Client: The target is a DUF982 domain-containing protein from Rhizobiaceae: MNNPWSKPVVVLIGEPPVETTVETTQAAAWAMIEDWPVEDGPLIDRALIVCAEVDGGKRKPEDARAAFVAAAEEAGVLVSA

The starting nanobody, numbered sequentially along its chain, is: QVQLQESGGGLVQPGGSLRLSCAASGDVSSIFGVGWYRQSPGKQRELVATIFIKGRAAHVYSVKGRFTISRENAKNAWYLQMNSLKPEDTGVYYCHALTKREENSWGQGTQVTVSS

Predicted complex (target, then binder):
């Protein structure tokens, strides 16, 4: 379930902000739960649902990657995708 | 390892309510979220709601406003309150633990039957 994505995503998160490389669905969920600069938004909400669906075997890990990138853009923290 | 036990299923009439419980044992400190899934006859399991350790919950559209996922931090227990039940909600309901380790943590399921 926690297979690495084919392309990592780099986000600037945490306190203080640091560049963090995210390679898996579980790492993406942790980043959004623990280190995200905003608590709410339609795209982070969707990304959390997709991460849960991937963990449960319902979606492909690359679907979580795409949803995470969108949430990172929403939060203004995307460095590279 | 994490073990999960669902309970609270049963037979109800349309419009009725049920509250499902998910109790965790074992390496419960590894759990950072729980999802409730249902498996309707002849279909694959589908996510209906999820909740993470900081209380952030999300529900899929088909149950939004009718189902509410919650957790009880002190007891390693999670709940799914199901209101306004419909025949299409019939199925086996499973809880699934999202853990820090790569493991497949599912309960054995609890049957919910909504029948007039």

Consultant: All the structures and binding effects discussed here are computed predictions, not measurements.

Client: What does F32H+K100P do to the binder?

Consultant: It is expected to hurt badly. Binder F32, in CDR1, rests against target Q26, A29, W30 and I33, and K100 in CDR3 also touches that tryptophan. The variant has no reliable predicted placement. Histidine may be too polar for this patch, or proline may distort the loop. The starting sequence remains our template, the design that substitutions are made on.

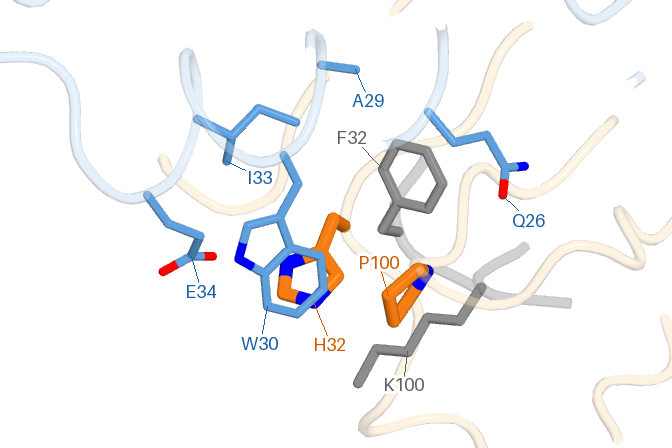
F32H+K100P near target Q26, A29, W30 and I33, with old side chains gray, new ones orange and target residues blue. These views use one predicted model apiece and draw its polar contacts as dashes; some don't hold up in repeat predictions, and the text doesn't count them.

Client: How about F32Y+I53F+L98R?

Consultant: This design is expected to help greatly and becomes the template. In CDR3, R98 keeps leucine's contacts with target A52 and D55 and adds a salt bridge to D55. In CDR2, F53 extends from target W30 to I33 and E34, while binder Y32 gives up I33. Elsewhere, binder R56 and V60 gain packing, N104 hydrogen-bonds to the target D55 backbone, and K100 leaves target W30. The charge pairing is a plausible cause, but no substitution is isolated.

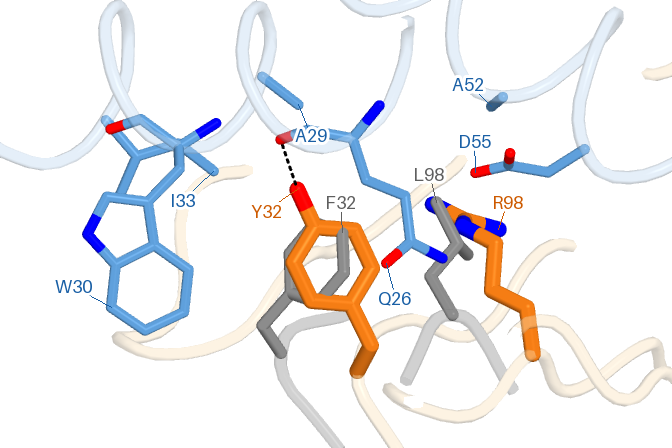
F32Y and L98R with target Q26, A29, W30, I33, A52 and D55.

Client: And R56N+T99V?

Consultant: That pair is expected to hurt severely, so the template stays. R56 in CDR2 forms a salt bridge with target D45, bonds to the E39 backbone and lies against I33 and L48. Binder T99, in CDR3, bonds through its backbone to target Q26. The variant cannot be placed with confidence. Asparagine lacks arginine's reach and charge, though valine could also disturb CDR3.

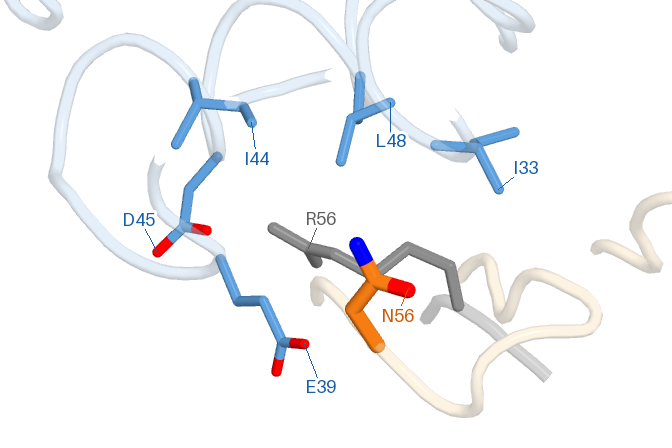
R56N beside target I33, E39, D45 and L48.

Client: What happens with K54H+R98T?

Consultant: It is expected to hurt, and neither substitution is kept. K54 in CDR2 trades its salt bridge with target E34 for a histidine hydrogen bond. T98 still touches target D55 but loses the salt bridge and the A52 contact, and binder E102 leaves target N2. These acidic target sites probably prefer positively charged partners.

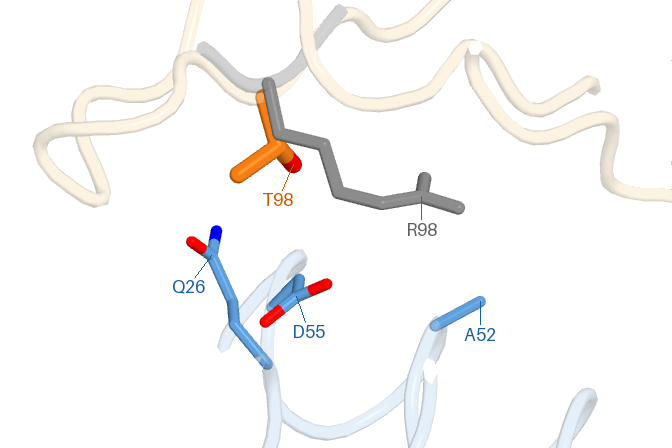
R98T with target Q26, A52 and D55.

Client: Where does H96Y+R98G lead?

Consultant: It is expected to hurt a great deal and is set aside. In CDR3, H96 only grazes target D55 and G56, whereas Y96 sits against both and bonds to the D55 backbone. But G98 makes no lasting contact. Binder K100 regains target W30, while binder R56 loses target I33 and N104 loses its hydrogen bond. Removing the arginine, perhaps also loosening the loop, may outweigh what tyrosine adds.

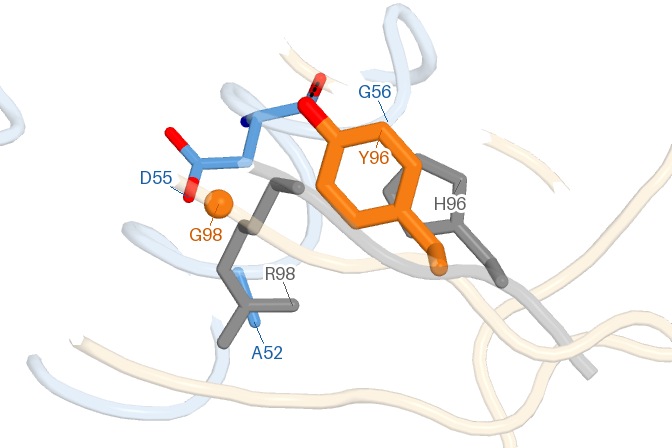
H96Y+R98G near target A52, D55 and G56.

Client: What about F53L+A58R?

Consultant: This is expected to hurt sharply, leaving the template unchanged. F53 covers target W30, I33 and E34, and A58, also in CDR2, sits against target I49. No dependable bound arrangement emerges for the variant. Leucine may cover less surface, and arginine may be too large for the space alanine occupies.

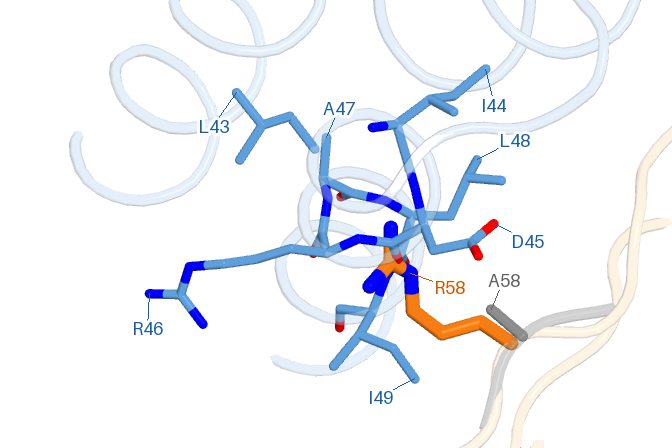
A58R laid onto the template's pose, near target D45, R46, L48 and I49.

Client: How does F52Y+N104S fare?

Consultant: It is expected to help, and both substitutions enter the template. In CDR2, Y52 preserves the ring's contacts with target A29, I33 and L48 and adds hydrogen bonds to the backbone of L48 and A52. In CDR3, S104 loses asparagine's bond to target D55 and has no consistent partner. The contacts suggest that the tyrosine hydroxyl supplies the gain, although serine's contribution cannot be separated.

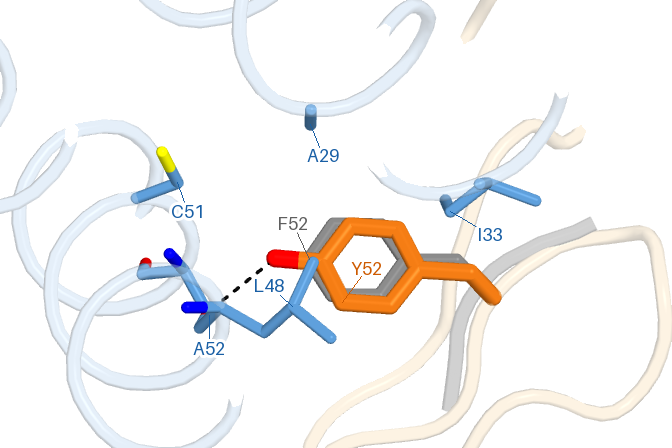
F52Y among target A29, I33, L48, C51 and A52.

Client: What follows from Y52F+T99I?

Consultant: The pair is expected to hurt heavily and is dropped. Phenylalanine removes the hydroxyl available to the target backbone, and isoleucine replaces the threonine whose backbone bonds to target Q26. The variant's placement is uncertain. Since earlier templates accommodate F52, suspicion falls on T99I, which might alter the loop's shape.

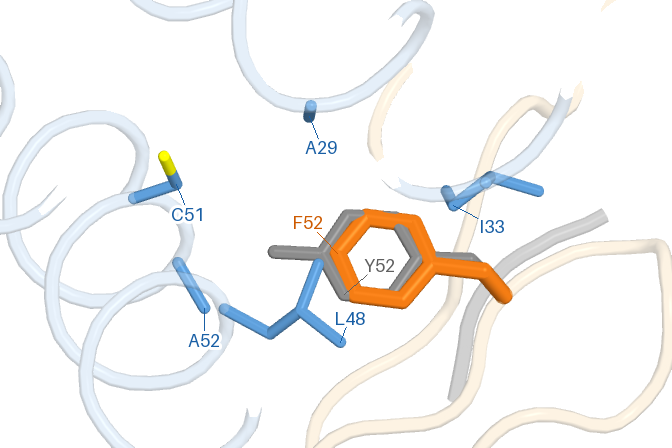
Y52F with target A29, I33, L48 and A52.

Client: And F53Y+R56Y?

Consultant: These substitutions are expected to hurt substantially, so neither stays. Y53 merely brushes target E34, giving up phenylalanine's packing on W30 and I33. Y56 lies against target I33, I44 and L48 and hydrogen-bonds to D45, but the salt bridge and the E39 backbone bond disappear. Binder Y32 also loses a bond to target Q26. Lost charge pairing and lost nonpolar coverage could both matter.

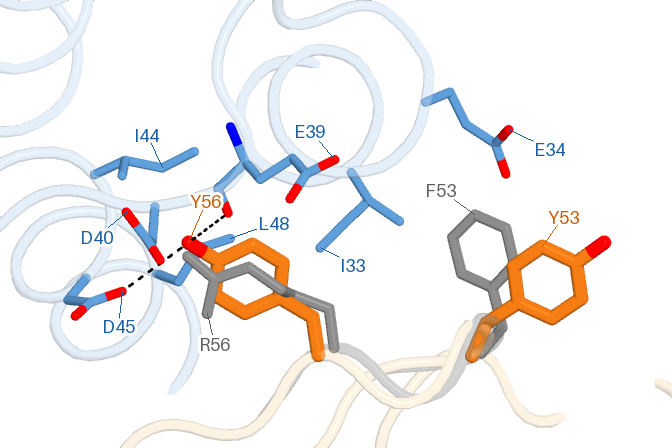
F53Y+R56Y near target I33, E34, E39, I44, D45 and L48.

Client: What is the prediction for Y32L+T50K?

Consultant: It is expected to hurt badly, and the template holds. Y32 lies across target Q26, A29 and W30, bonding to the backbone of Q26 and W30, while T50 in CDR2 touches target A52. The variant has no trustworthy pose. Leucine may be a poor replacement for a flat ring, and lysine may crowd a charge against the target's alanine.

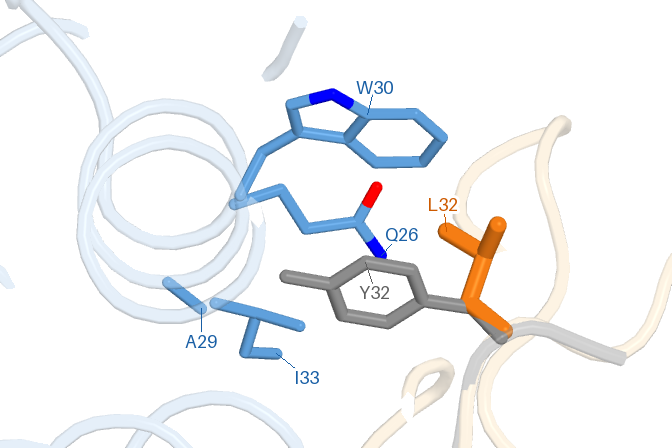
Y32L laid onto the template's pose, beside target Q26, A29, W30 and I33.

Client: Suppose the design carries Y32R+T50S+Y52R?

Consultant: That is expected to hurt severely and is not adopted. The rings at binder positions 32 and 52 cover a largely nonpolar surface including target A29, W30, I33 and L48, and T50 meets target A52. The new contacts cannot be assigned reliably. Burying arginines there would probably be costly, and serine removes a potentially useful methyl group.

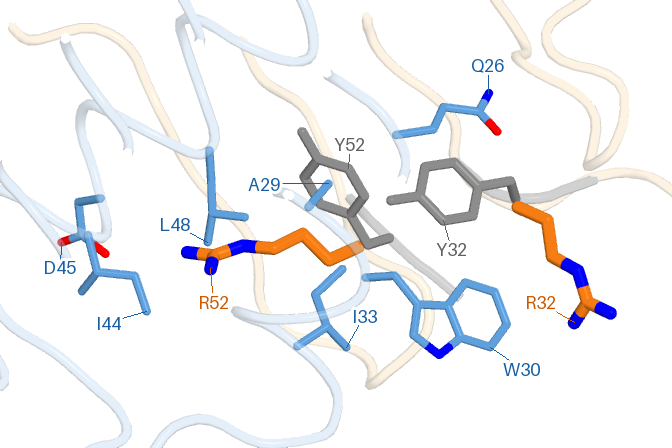
Y32R and Y52R laid onto the template's pose, near target A29, W30, I33 and L48.

Client: How about Y52W+R98M+E102Y?

Consultant: This combination is expected to hurt greatly, so the template stands. W52 adds packing against target C51 and A52 but loses tyrosine's backbone bonds. M98 still touches target A52 and D55, without a salt bridge. In CDR3, Y102 reaches beyond target M1 to N2 and Q26, bonding to the latter. Binder T50 gains target I49, while Y32 loses its target A29 contact and Q26 bond. Extra packing apparently cannot replace the lost polar interactions.

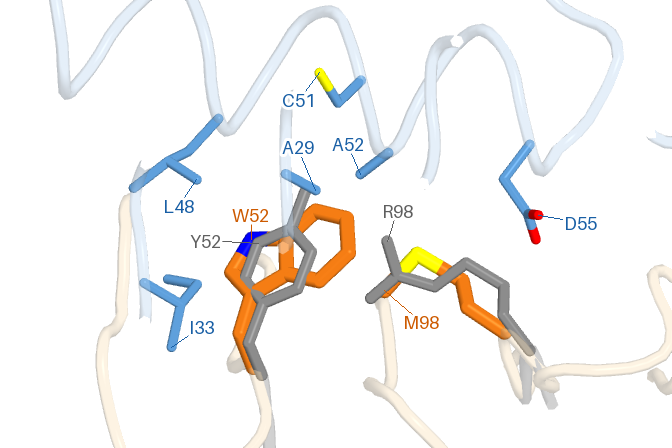
Y52W and R98M with target A29, I33, L48, C51, A52 and D55.

Client: What does F53L+E102L give?

Consultant: It is expected to hurt markedly and is discarded. L53 keeps target W30 but loses I33 and E34, while L102 spreads from target M1 to N2 and Q26. Binder K54 loses target I33, and T99 loses its backbone bond to target Q26. A nonpolar residue at 102 may unsettle that bond, but either substitution could be responsible.

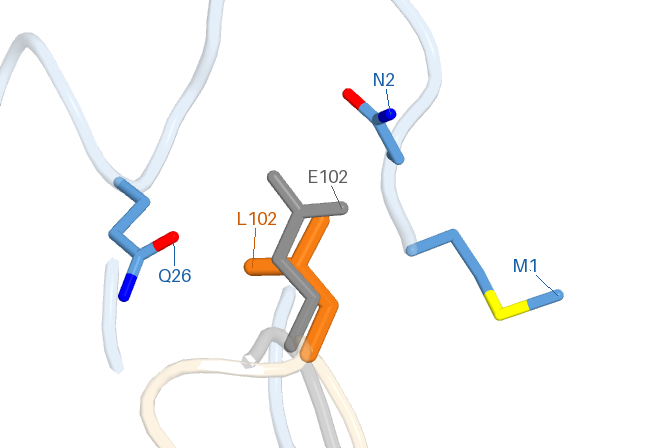
E102L beside target M1, N2 and Q26.

Client: And Y32F+F53I?

Consultant: Together they are expected to help, giving a new template with both starting residues restored. F32 gives up tyrosine's backbone bonds but regains target I33. I53 touches only target W30, and binder L47 picks up target A52. Phenylalanine may suit this nonpolar patch better, though the contacts do not fully explain the gain. The result also suggests that L98R drives the earlier benefit of F32Y+I53F+L98R.

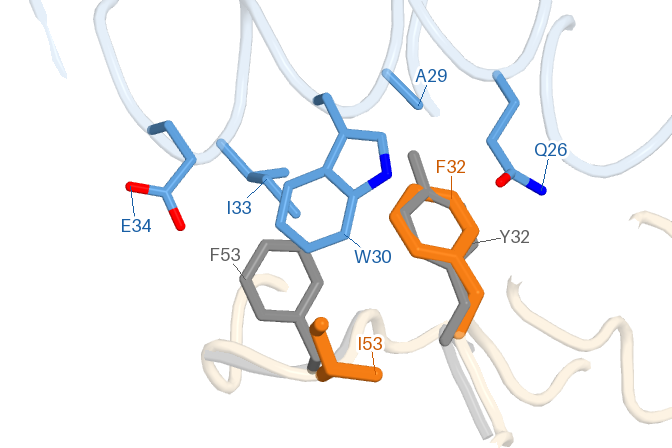
Y32F+F53I with target Q26, A29, W30, I33 and E34.

Client: What comes of F32Y+A58S+R98K?

Consultant: It is expected to hurt a great deal, and nothing carries forward. Y32 loses packing against target Q26 and I33, while S58 still touches target I49. K98 retains the salt bridge to target D55 but not arginine's packing or backbone bond. Binder Y52, R56 and V60 also lose contacts, although Y37 gains target G56. Charge alone may be insufficient at 98, but the other substitutions cloud that reading.

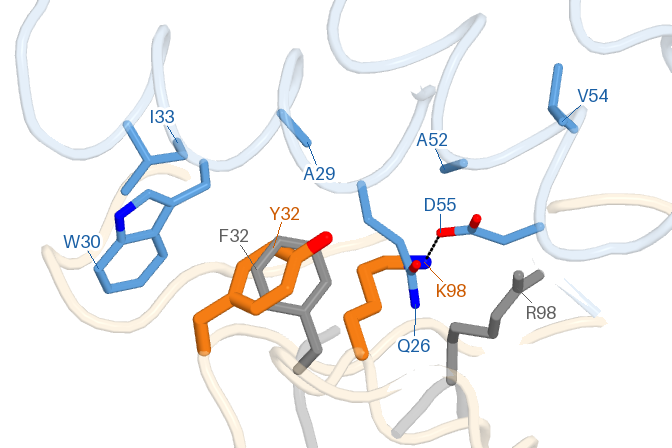
F32Y and R98K near target Q26, A29, W30, I33 and D55.

Client: How does F32V+A58V compare?

Consultant: It is expected to hurt heavily, so the template is retained. F32 spans target Q26, A29, W30 and I33, and A58 meets target I49. No convincing complex is predicted for the variant. Valine may be too small at the first site, too bulky at the second, or both.

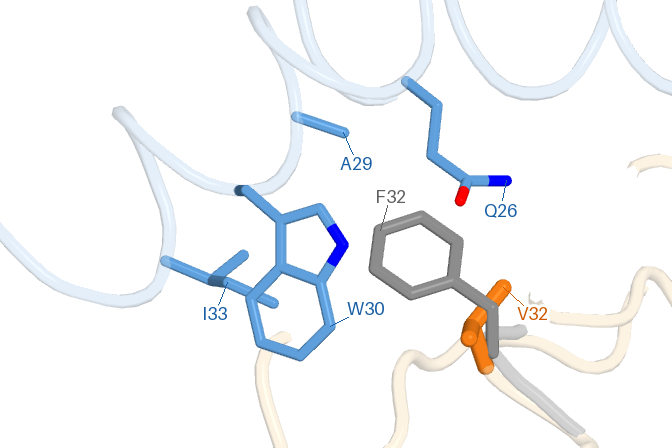
F32V laid onto the template's pose, with target Q26, A29, W30 and I33.

Client: What about T50S+T99S?

Consultant: This design is expected to hurt severely and is not kept. T50 touches target A52, and the T99 backbone bonds to target Q26. Each serine removes only a methyl group, yet the binder's position becomes uncertain. Those methyls may support packing or loop shape, but the contacts cannot settle it.

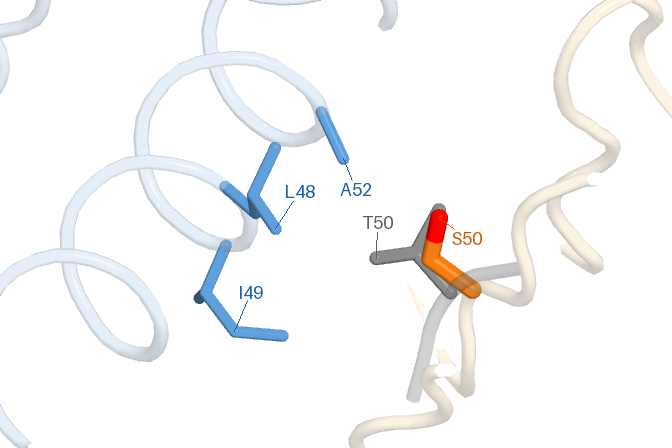
T50S beside target L48, I49 and A52.

Client: Which design comes out best overall?

Consultant: The template reached with Y32F+F53I. It differs from the start by F52Y+L98R+N104S, which together are expected to help greatly, and its interface is predicted with confidence. Its sequence is: QVQLQESGGGLVQPGGSLRLSCAASGDVSSIFGVGWYRQSPGKQRELVATIYIKGRAAHVYSVKGRFTISRENAKNAWYLQMNSLKPEDTGVYYCHARTKREESSWGQGTQVTVSS

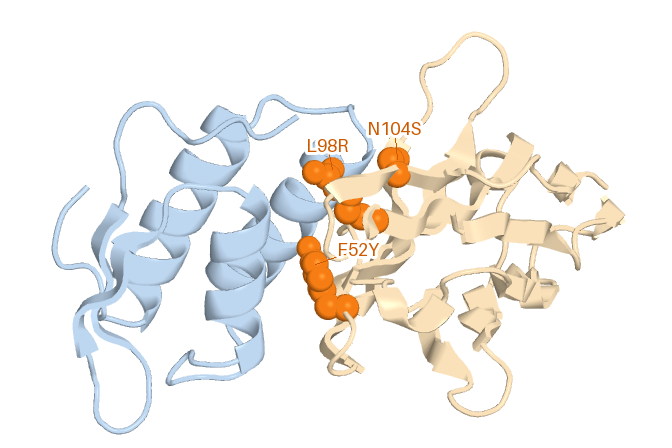
The final complex, with the target pale blue, the binder pale orange and side chains that differ from the start as orange spheres.

Client: So what does this target want from a binder?

Consultant: The predictions favor nonpolar coverage of its helices, bordered by positive charges. Binder F32, Y52 and I53 cover the surface formed by target A29, W30, I33 and L48, with Y52 also bonding to the target backbone. Binder K54, R56 and R98 pair with target E34, D45 and D55 respectively, and the arginines add packing and backbone bonds.

They also favor keeping threonine at binder positions 50 and 99 and a small alanine at 58. Framework residues support the interface: Y37 bonds to the target A52 backbone, L47 and V60 meet target I49, K64 pairs with target D45, and W106 rests on target G56.

Designs fare worse when they lose the ring at 32, remove those positive charges, enlarge 52 to tryptophan, replace either threonine or put a bulky hydrophobic residue at 102. Because the substitutions come in combinations, these individual preferences remain inferences. Across the designs, added contact area is not predicted to compensate for losing well-placed salt bridges.